The target was 50S ribosomal protein L7/L12 from the Parcubacteria group.

Target sequence: MFEKLISKPKELKDNCFSELEELLQNIQANAKKALDLLKNEEIDPLVLKESLSKSARNEDTQNVLEGVFNGQNMISSDGKEFIVPPNYASKSKLIEGDLMKLTITVNGSFVYKQIGPSEREQLIATLTKNDATSEYYALSDEGKKWKLLSAAVTYFHGHPGDKVVIVVPRGAKSTWAAVENIIK

Starting minibinder sequence: SILEILDFLLAHLEDDGDAYLMFPLGGGNYDEFDLTGLTPEQREEIKEFVRENREEFERLEREAEQ

Predicted structure:
Amino acid sequence: MFEKLISKPKELKDNCFSELEELLQNIQANAKKALDLLKNEEIDPLVLKESLSKSARNEDTQNVLEGVFNGQNMISSDGKEFIVPPNYASKSKLIEGDLMKLTITVNGSFVYKQIGPSEREQLIATLTKNDATSEYYALSDEGKKWKLLSAAVTYFHGHPGDKVVIVVPRGAKSTWAAVENIIK
Amino acid sequence: SILEILDFLLAHLEDDGDAYLMFPLGGGNYDEFDLTGLTPEQREEIKEFVRENREEFERLEREAEQ
Repeated sequence: MFEKLISKPKELKDNCFSELEELLQNIQANAKKALDLLKNEEIDPLVLKESLSKSARNEDTQNVLEGVFNGQNMISSDGKEFIVPPNYASKSKLIEGDLMKLTITVNGSFVYKQIGPSEREQLIATLTKNDATSEYYALSDEGKKWKLLSAAVTYFHGHPGDKVVIVVPRGAKSTWAAVENIIK
Repeated sequence: SILEILDFLLAHLEDDGDAYLMFPLGGGNYDEFDLTGLTPEQREEIKEFVRENREEFERLEREAEQ
């Protein structure tokens, strides 16, 4: 039966095949997660649940929120901060100034959309870490420093001293950078 | 349920282009679906695949409940 789900999808392009395969694997994982819910085996960290509850408590009864990515989260026009999943921010390589929309559906789902991406440029820098705070930074040869999401560094298995290709807004200053790749 | 998740996914494949979805599974768990970077052609292929295989998804859900 999974063969119909993961067997050779007809007529897919080479580059598109991996993206489709990942989406289909997510669909398969839904069946397994439904089993896990019935067994109550694994509960997401309370931190994520509290973050979503805090957003709901601070609601304006709106289901649609718009804001600007600040390097870590979304800042709405009234200054409220909404959590952006680190996996989303890291995989989509969100940068400061990206315009975003968060929709909270009646079912409690969250839908994040990038509605106004900033122009981007890539730079090469050196990965560093502040051990006291566990924060990662990219340091350029000119001495500029950008904060990096830990999820992005971990995904690429980065270590202090590695060269990192970062993505930043073109023509604007930024405190945060996205990670394109880490060179070991 | 699987069918609720699939209907949610199909709805957002029809709607806007790039999106990142979090669907609650209960108990503080979420499924995450990254729909960013999909071309309109890829979106149609996924929608057709889900629609064509709906009965198999229903069967998987019943087996999971046993």

All structures and outcomes were computed predictions, and none was measured in an assay.

The first variant combined Y20E, M22F and Y30M. Binder Y20 and M22, on strand 1, made backbone hydrogen bonds with target Y112 and F110 and both rested against P85, while binder Y30, on strand 2, touched target F110. With these changes, predicted engagement was impaired. No reliable pose emerged, but a charged glutamate may have suited the proline and aromatic rings less well than tyrosine.

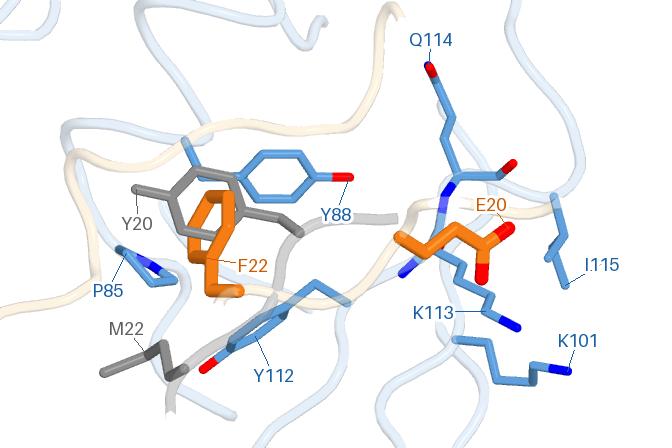
Y20E and M22F on the earlier pose near target P85, Y88 and Y112, with old side chains gray, new ones orange and target residues blue. Dashes in these pictures mark polar contacts in a single prediction; a bond that most other predictions lack is treated as absent in the text.

Looked next at Y20I with R59L. Binder Y20 lay against target P85, Y88 and Y112, whereas R59, on the binder's helix 2, had no lasting partner. Predicted call: reduced binding. The variant could not be placed with confidence. Isoleucine kept position 20 nonpolar, which hinted that the ring itself mattered.

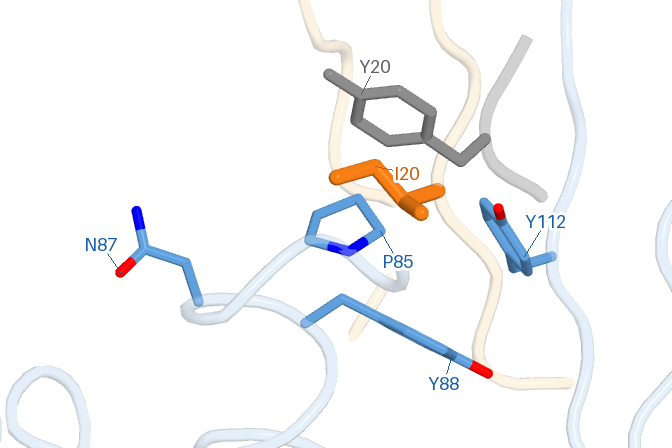
Y20I beside target P85, N87, Y88 and Y112.

L35G, E56G and R59Y altered a binder loop and helix 2, where only E56 had a target partner, K4. Modelled binding went down against the incumbent, still the starting design. The pose was unresolved, though two new glycines could have loosened the binder's fold.

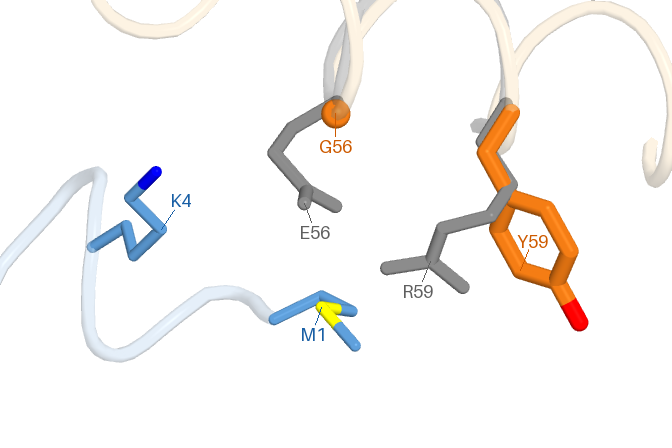
E56G and R59Y on the earlier pose, with target M1 and K4.

M22S, F33K and E56Q came together. On the target, P85, F110 and Y112 had met binder M22, N30 had met F33 on strand 2, and K4 had met E56. Expected affinity: reduced. No dependable complex resulted, perhaps because two hydrophobic contact residues had turned polar.

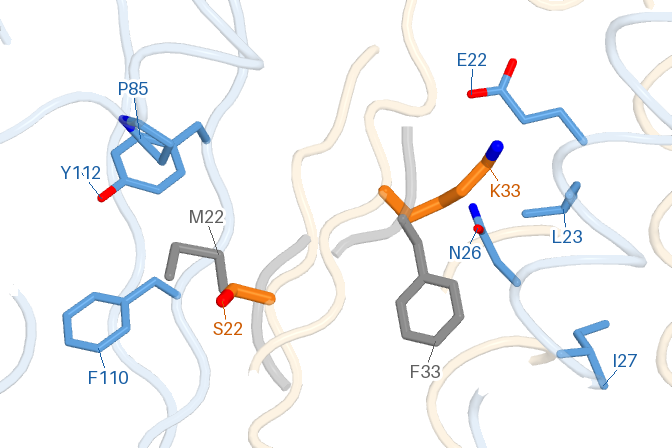
F33K and M22S on the earlier pose, with target L23, I27, F110 and Y112.

A19V, L25N and L60D followed. Binder A19, in a loop, touched target K113; L25, on strand 1, touched target L37; and L60, on helix 2, grazed target L5. The computed interface was worse than the incumbent's. With the pose uncertain, contacts could not single out a cause.

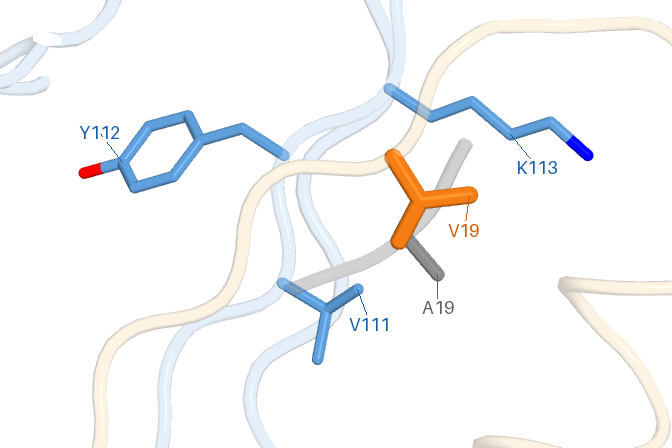
A19V near target V111, Y112 and K113.

L21I and I46N replaced a strand 1 residue lying on target V111 and a helix 2 residue lying on target L20 and L23. Predicted engagement was enhanced, and this variant became the incumbent. Binder I21 kept the V111 contact, while N46 only brushed target I27 and Q28. The pose shifted, bringing helix 1 against target L38 and L52 and giving up contacts with N30 and L24. Isoleucine's preference for strands or the repositioning may have helped, but neither change was tested alone.

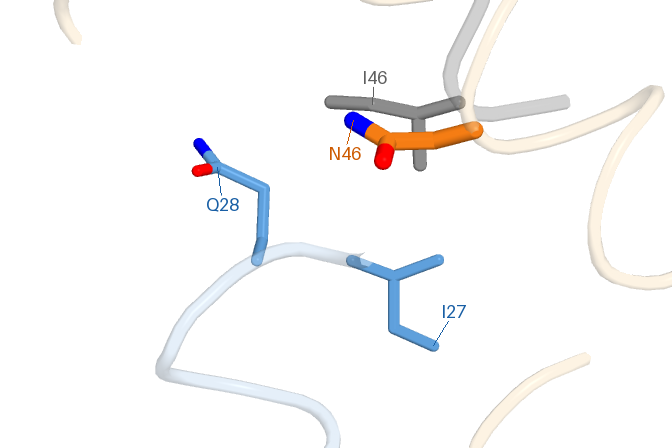
I46N near target I27 and Q28, with the old binder laid onto the new pose.

Looked at I2L, Y20R and L25H. Binder I2, on helix 1, met target A34, L35 and L38; Y20 met target P85 and Y88; and L25 met target I43 and paired with the D44 backbone. Predicted call: greatly reduced binding. No trustworthy pose was found. Losing the Y20 ring was again a plausible contributor.

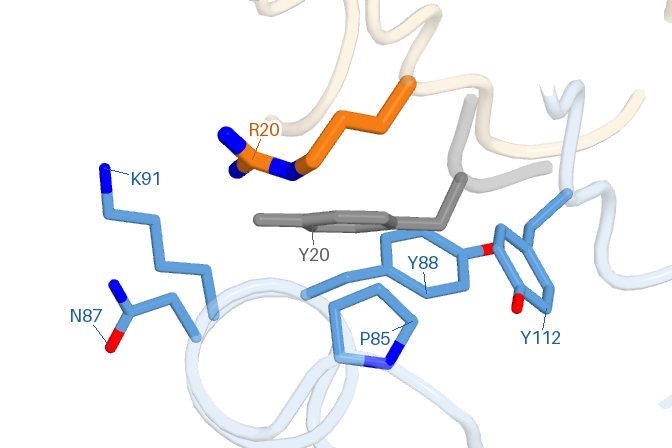
Y20R beside target P85, Y88, K91 and Y112.

D18F and F49W put larger side chains on the binder. Loop residue D18 had skimmed target Y112 and K113, and F49, on helix 2, had leaned on target L23 and I27. Modelled binding fell sharply against the incumbent. Placement was unreliable, so crowding by the new rings remained a guess.

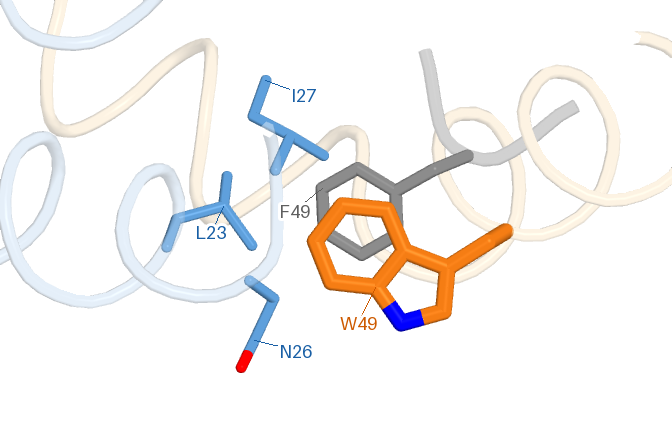
F49W on the earlier pose, with target L23, N26 and I27.

G17D, A19V and E32Y came next. In the binder's loop, G17 had no regular partner and A19 touched target K113, while E32, on strand 2, made a backbone hydrogen bond to target K33. Expected affinity: improved, and all three changes were kept. In a shifted pose, D17 formed a salt bridge with target K113, and V19 reached target V111 as well as K113. Binder Y20 regained packing against target Y112, although Y32 held no stable contact and helix 1 lost several. Pairing the lysine's charge beside extra nonpolar contact probably helped. A19V had also appeared in a losing variant, so its own share was unclear.

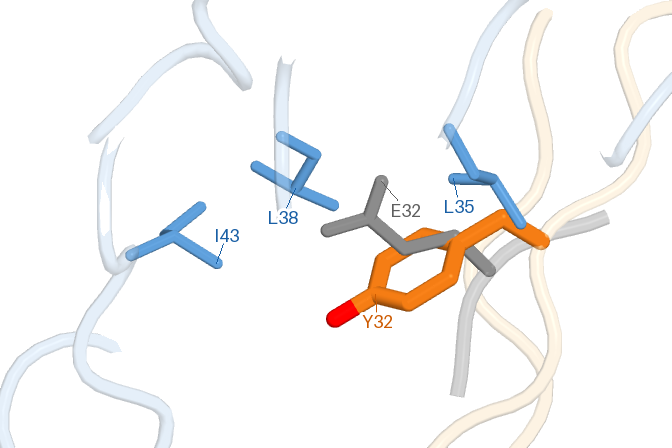
E32Y near target L35, L38 and I43, with the old binder laid onto the new pose.

D34N and T36A changed strand 2 and the following loop, where binder D34 grazed target K91 and T36 grazed target Y88 and S92. The computed interface was better than the incumbent's, and both changes were carried forward. N34 hydrogen-bonded to the backbone of target N87, and A36 nestled against target Y88, K91 and S92. As the pose adjusted, binder D18 gained a backbone hydrogen bond to target Y88, and M22 traded target P85 and Y112 for I43 and P45. An amide donor and a smaller side chain may together have allowed a closer approach.

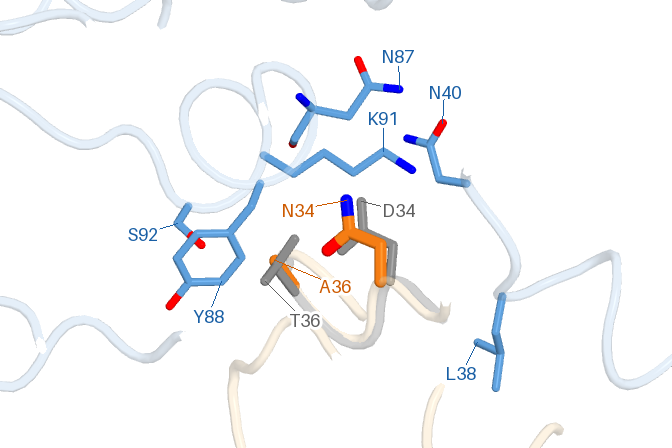
D34N and T36A near target N87, Y88, K91 and S92, with the old binder laid onto the new pose.

D16E and G26L altered loop and strand 1 positions that held no persistent target contact. Predicted engagement was impaired. Neither new residue found a partner, but the binder shifted and Y30 stopped resting on target K49, suggesting an indirect cost.

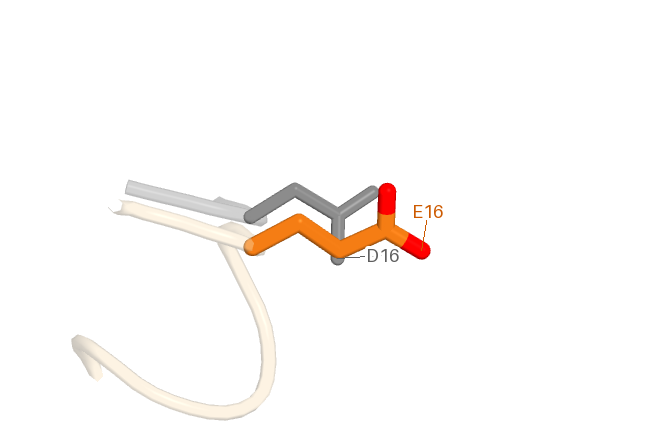
D16E, with no target residue close enough to be drawn.

Looked at L25F on strand 1 with E45A on helix 2, neither position being in steady touch with the target. Predicted call: reduced binding. The replacements stayed unengaged too. The pose moved, and binder Y30 lost both its packing and its hydrogen bond with target K49, which may have explained the decline.

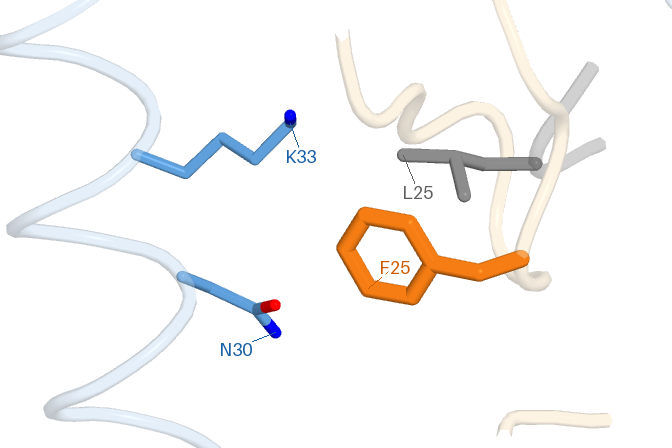
L25F near target N30 and K33, with the old binder laid onto the new pose.

I2M and F8Y both fell on the binder's helix 1, where I2 brushed target L35 and F8 sat against target S109 and V111. Modelled binding went down against the incumbent. M2 had no lasting contact, and Y8 only skimmed target T105 and V111. The added hydroxyl may have kept the ring from seating against the valine.

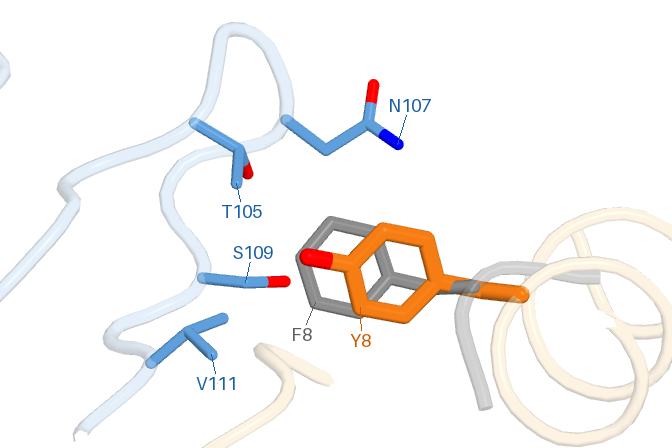
F8Y beside target T105, N107, S109 and V111.

L25F, G26L and N29Q changed three binder strand residues without regular target partners. Expected affinity: greatly reduced. The binder adopted a different pose, with F25 and L26 grazing target N30 and Q29 unengaged. Added bulk near the turn between the strands may have distorted it, consistent with the earlier losses involving L25F and G26L.

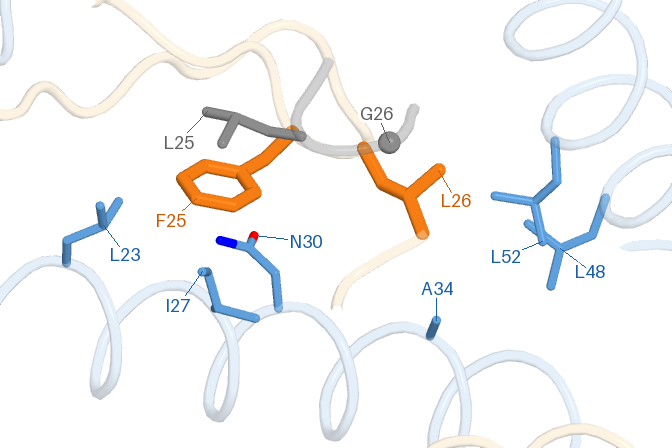
L25F and G26L near target I27, N30 and A34.

D18T was paired with M22I. Binder D18 hydrogen-bonded to target Y88 and S92, while M22 lay among target I43, P45, L48 and F110. The computed interface was far worse than the incumbent's. No convincing pose remained. Branching near the backbone may have left threonine and isoleucine unable to match aspartate's bond to S92 or methionine's flexible reach.

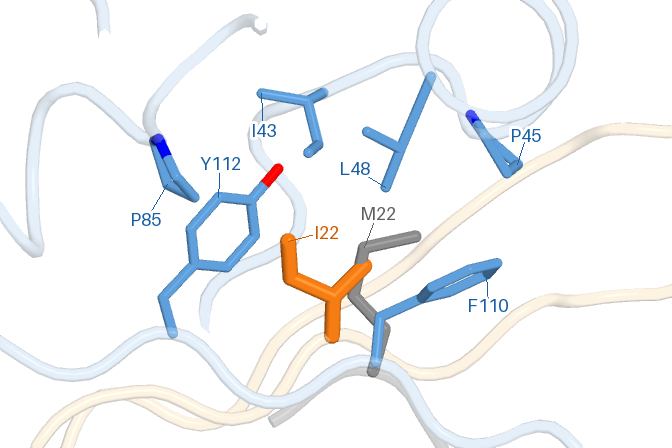
M22I on the earlier pose, with target I43, P45, L48 and F110.

P24K and A36E introduced charges. Binder P24, on strand 1, rested on target G108 and S109, and A36 on target Y88, K91 and S92. Predicted engagement was severely impaired. In a different pose, K24 had no stable partner, although E36 touched target Y88 and hydrogen-bonded to it, S92 and Q114. Those bonds apparently could not replace the close fit of two compact residues.

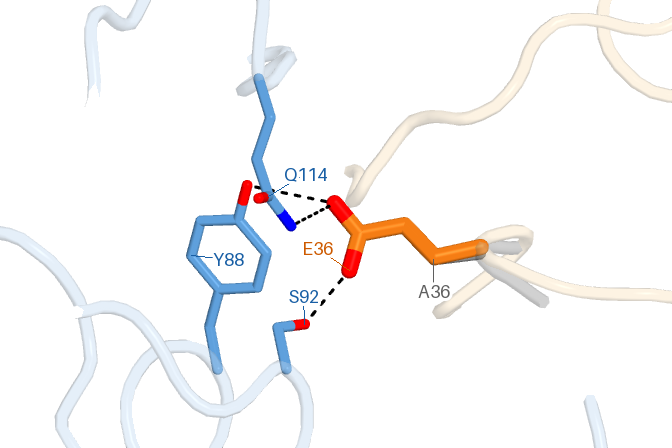
A36E near target Y88, S92 and Q114, with the old binder laid onto the new pose.

Looked at F23M with E56F. Binder F23, on strand 1, brushed target N107 and S109, and E56, on helix 2, leaned on target I27. Predicted call: reduced binding. M23 only grazed target S109, F56 made no lasting contact, and a shift drew binder F8 off target S109. These small losses probably added up.

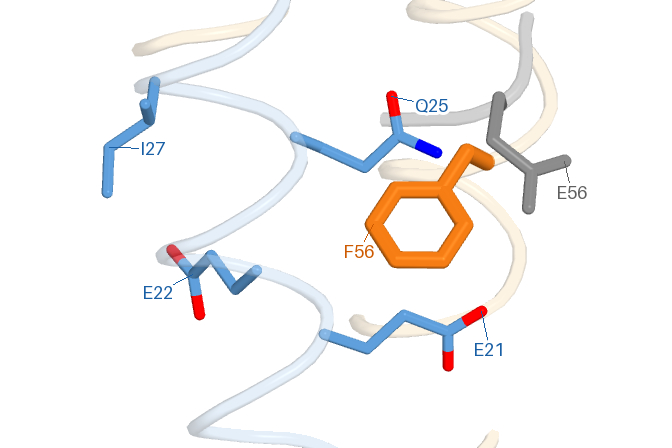
E56F near target E21, E22, Q25 and I27.

The best design overall was the incumbent carrying G17D, A19V, L21I, E32Y, D34N, T36A and I46N. It was predicted to bind far better than the start, with a confidently modelled interface.

Final sequence: SILEILDFLLAHLEDDDDVYIMFPLGGGNYDYFNLAGLTPEQREENKEFVRENREEFERLEREAEQ

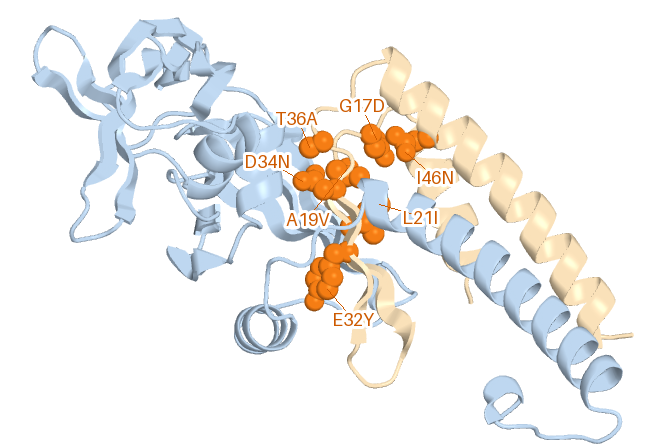
The final complex, with the target pale blue, the binder pale orange and side chains that differ from the start as orange spheres.

The predictions favored a binder strand paired with the backbone of target F110 and Y112, though changes always came in groups, so individual preferences were inferred. That strand carried aromatic Y20 against target P85, Y88 and Y112, flexible nonpolar M22 among target I43, P45, L48 and F110, and compact P24 against target G108 and S109. Hydrophobic binder residues F8, V19 and I21 covered target V111.

Around this core, the predictions favored acidic D17 for target K113, hydrogen bonds from binder D18, Y30 and N34 to target S92, K49 and N87 respectively, and small A36 beside target Y88. They disfavored variants that replaced binder Y20 or M22, added a hydroxyl to F8, charged positions 24 and 36, or added bulk at positions 25 and 26, even when those two held no steady contact with the target.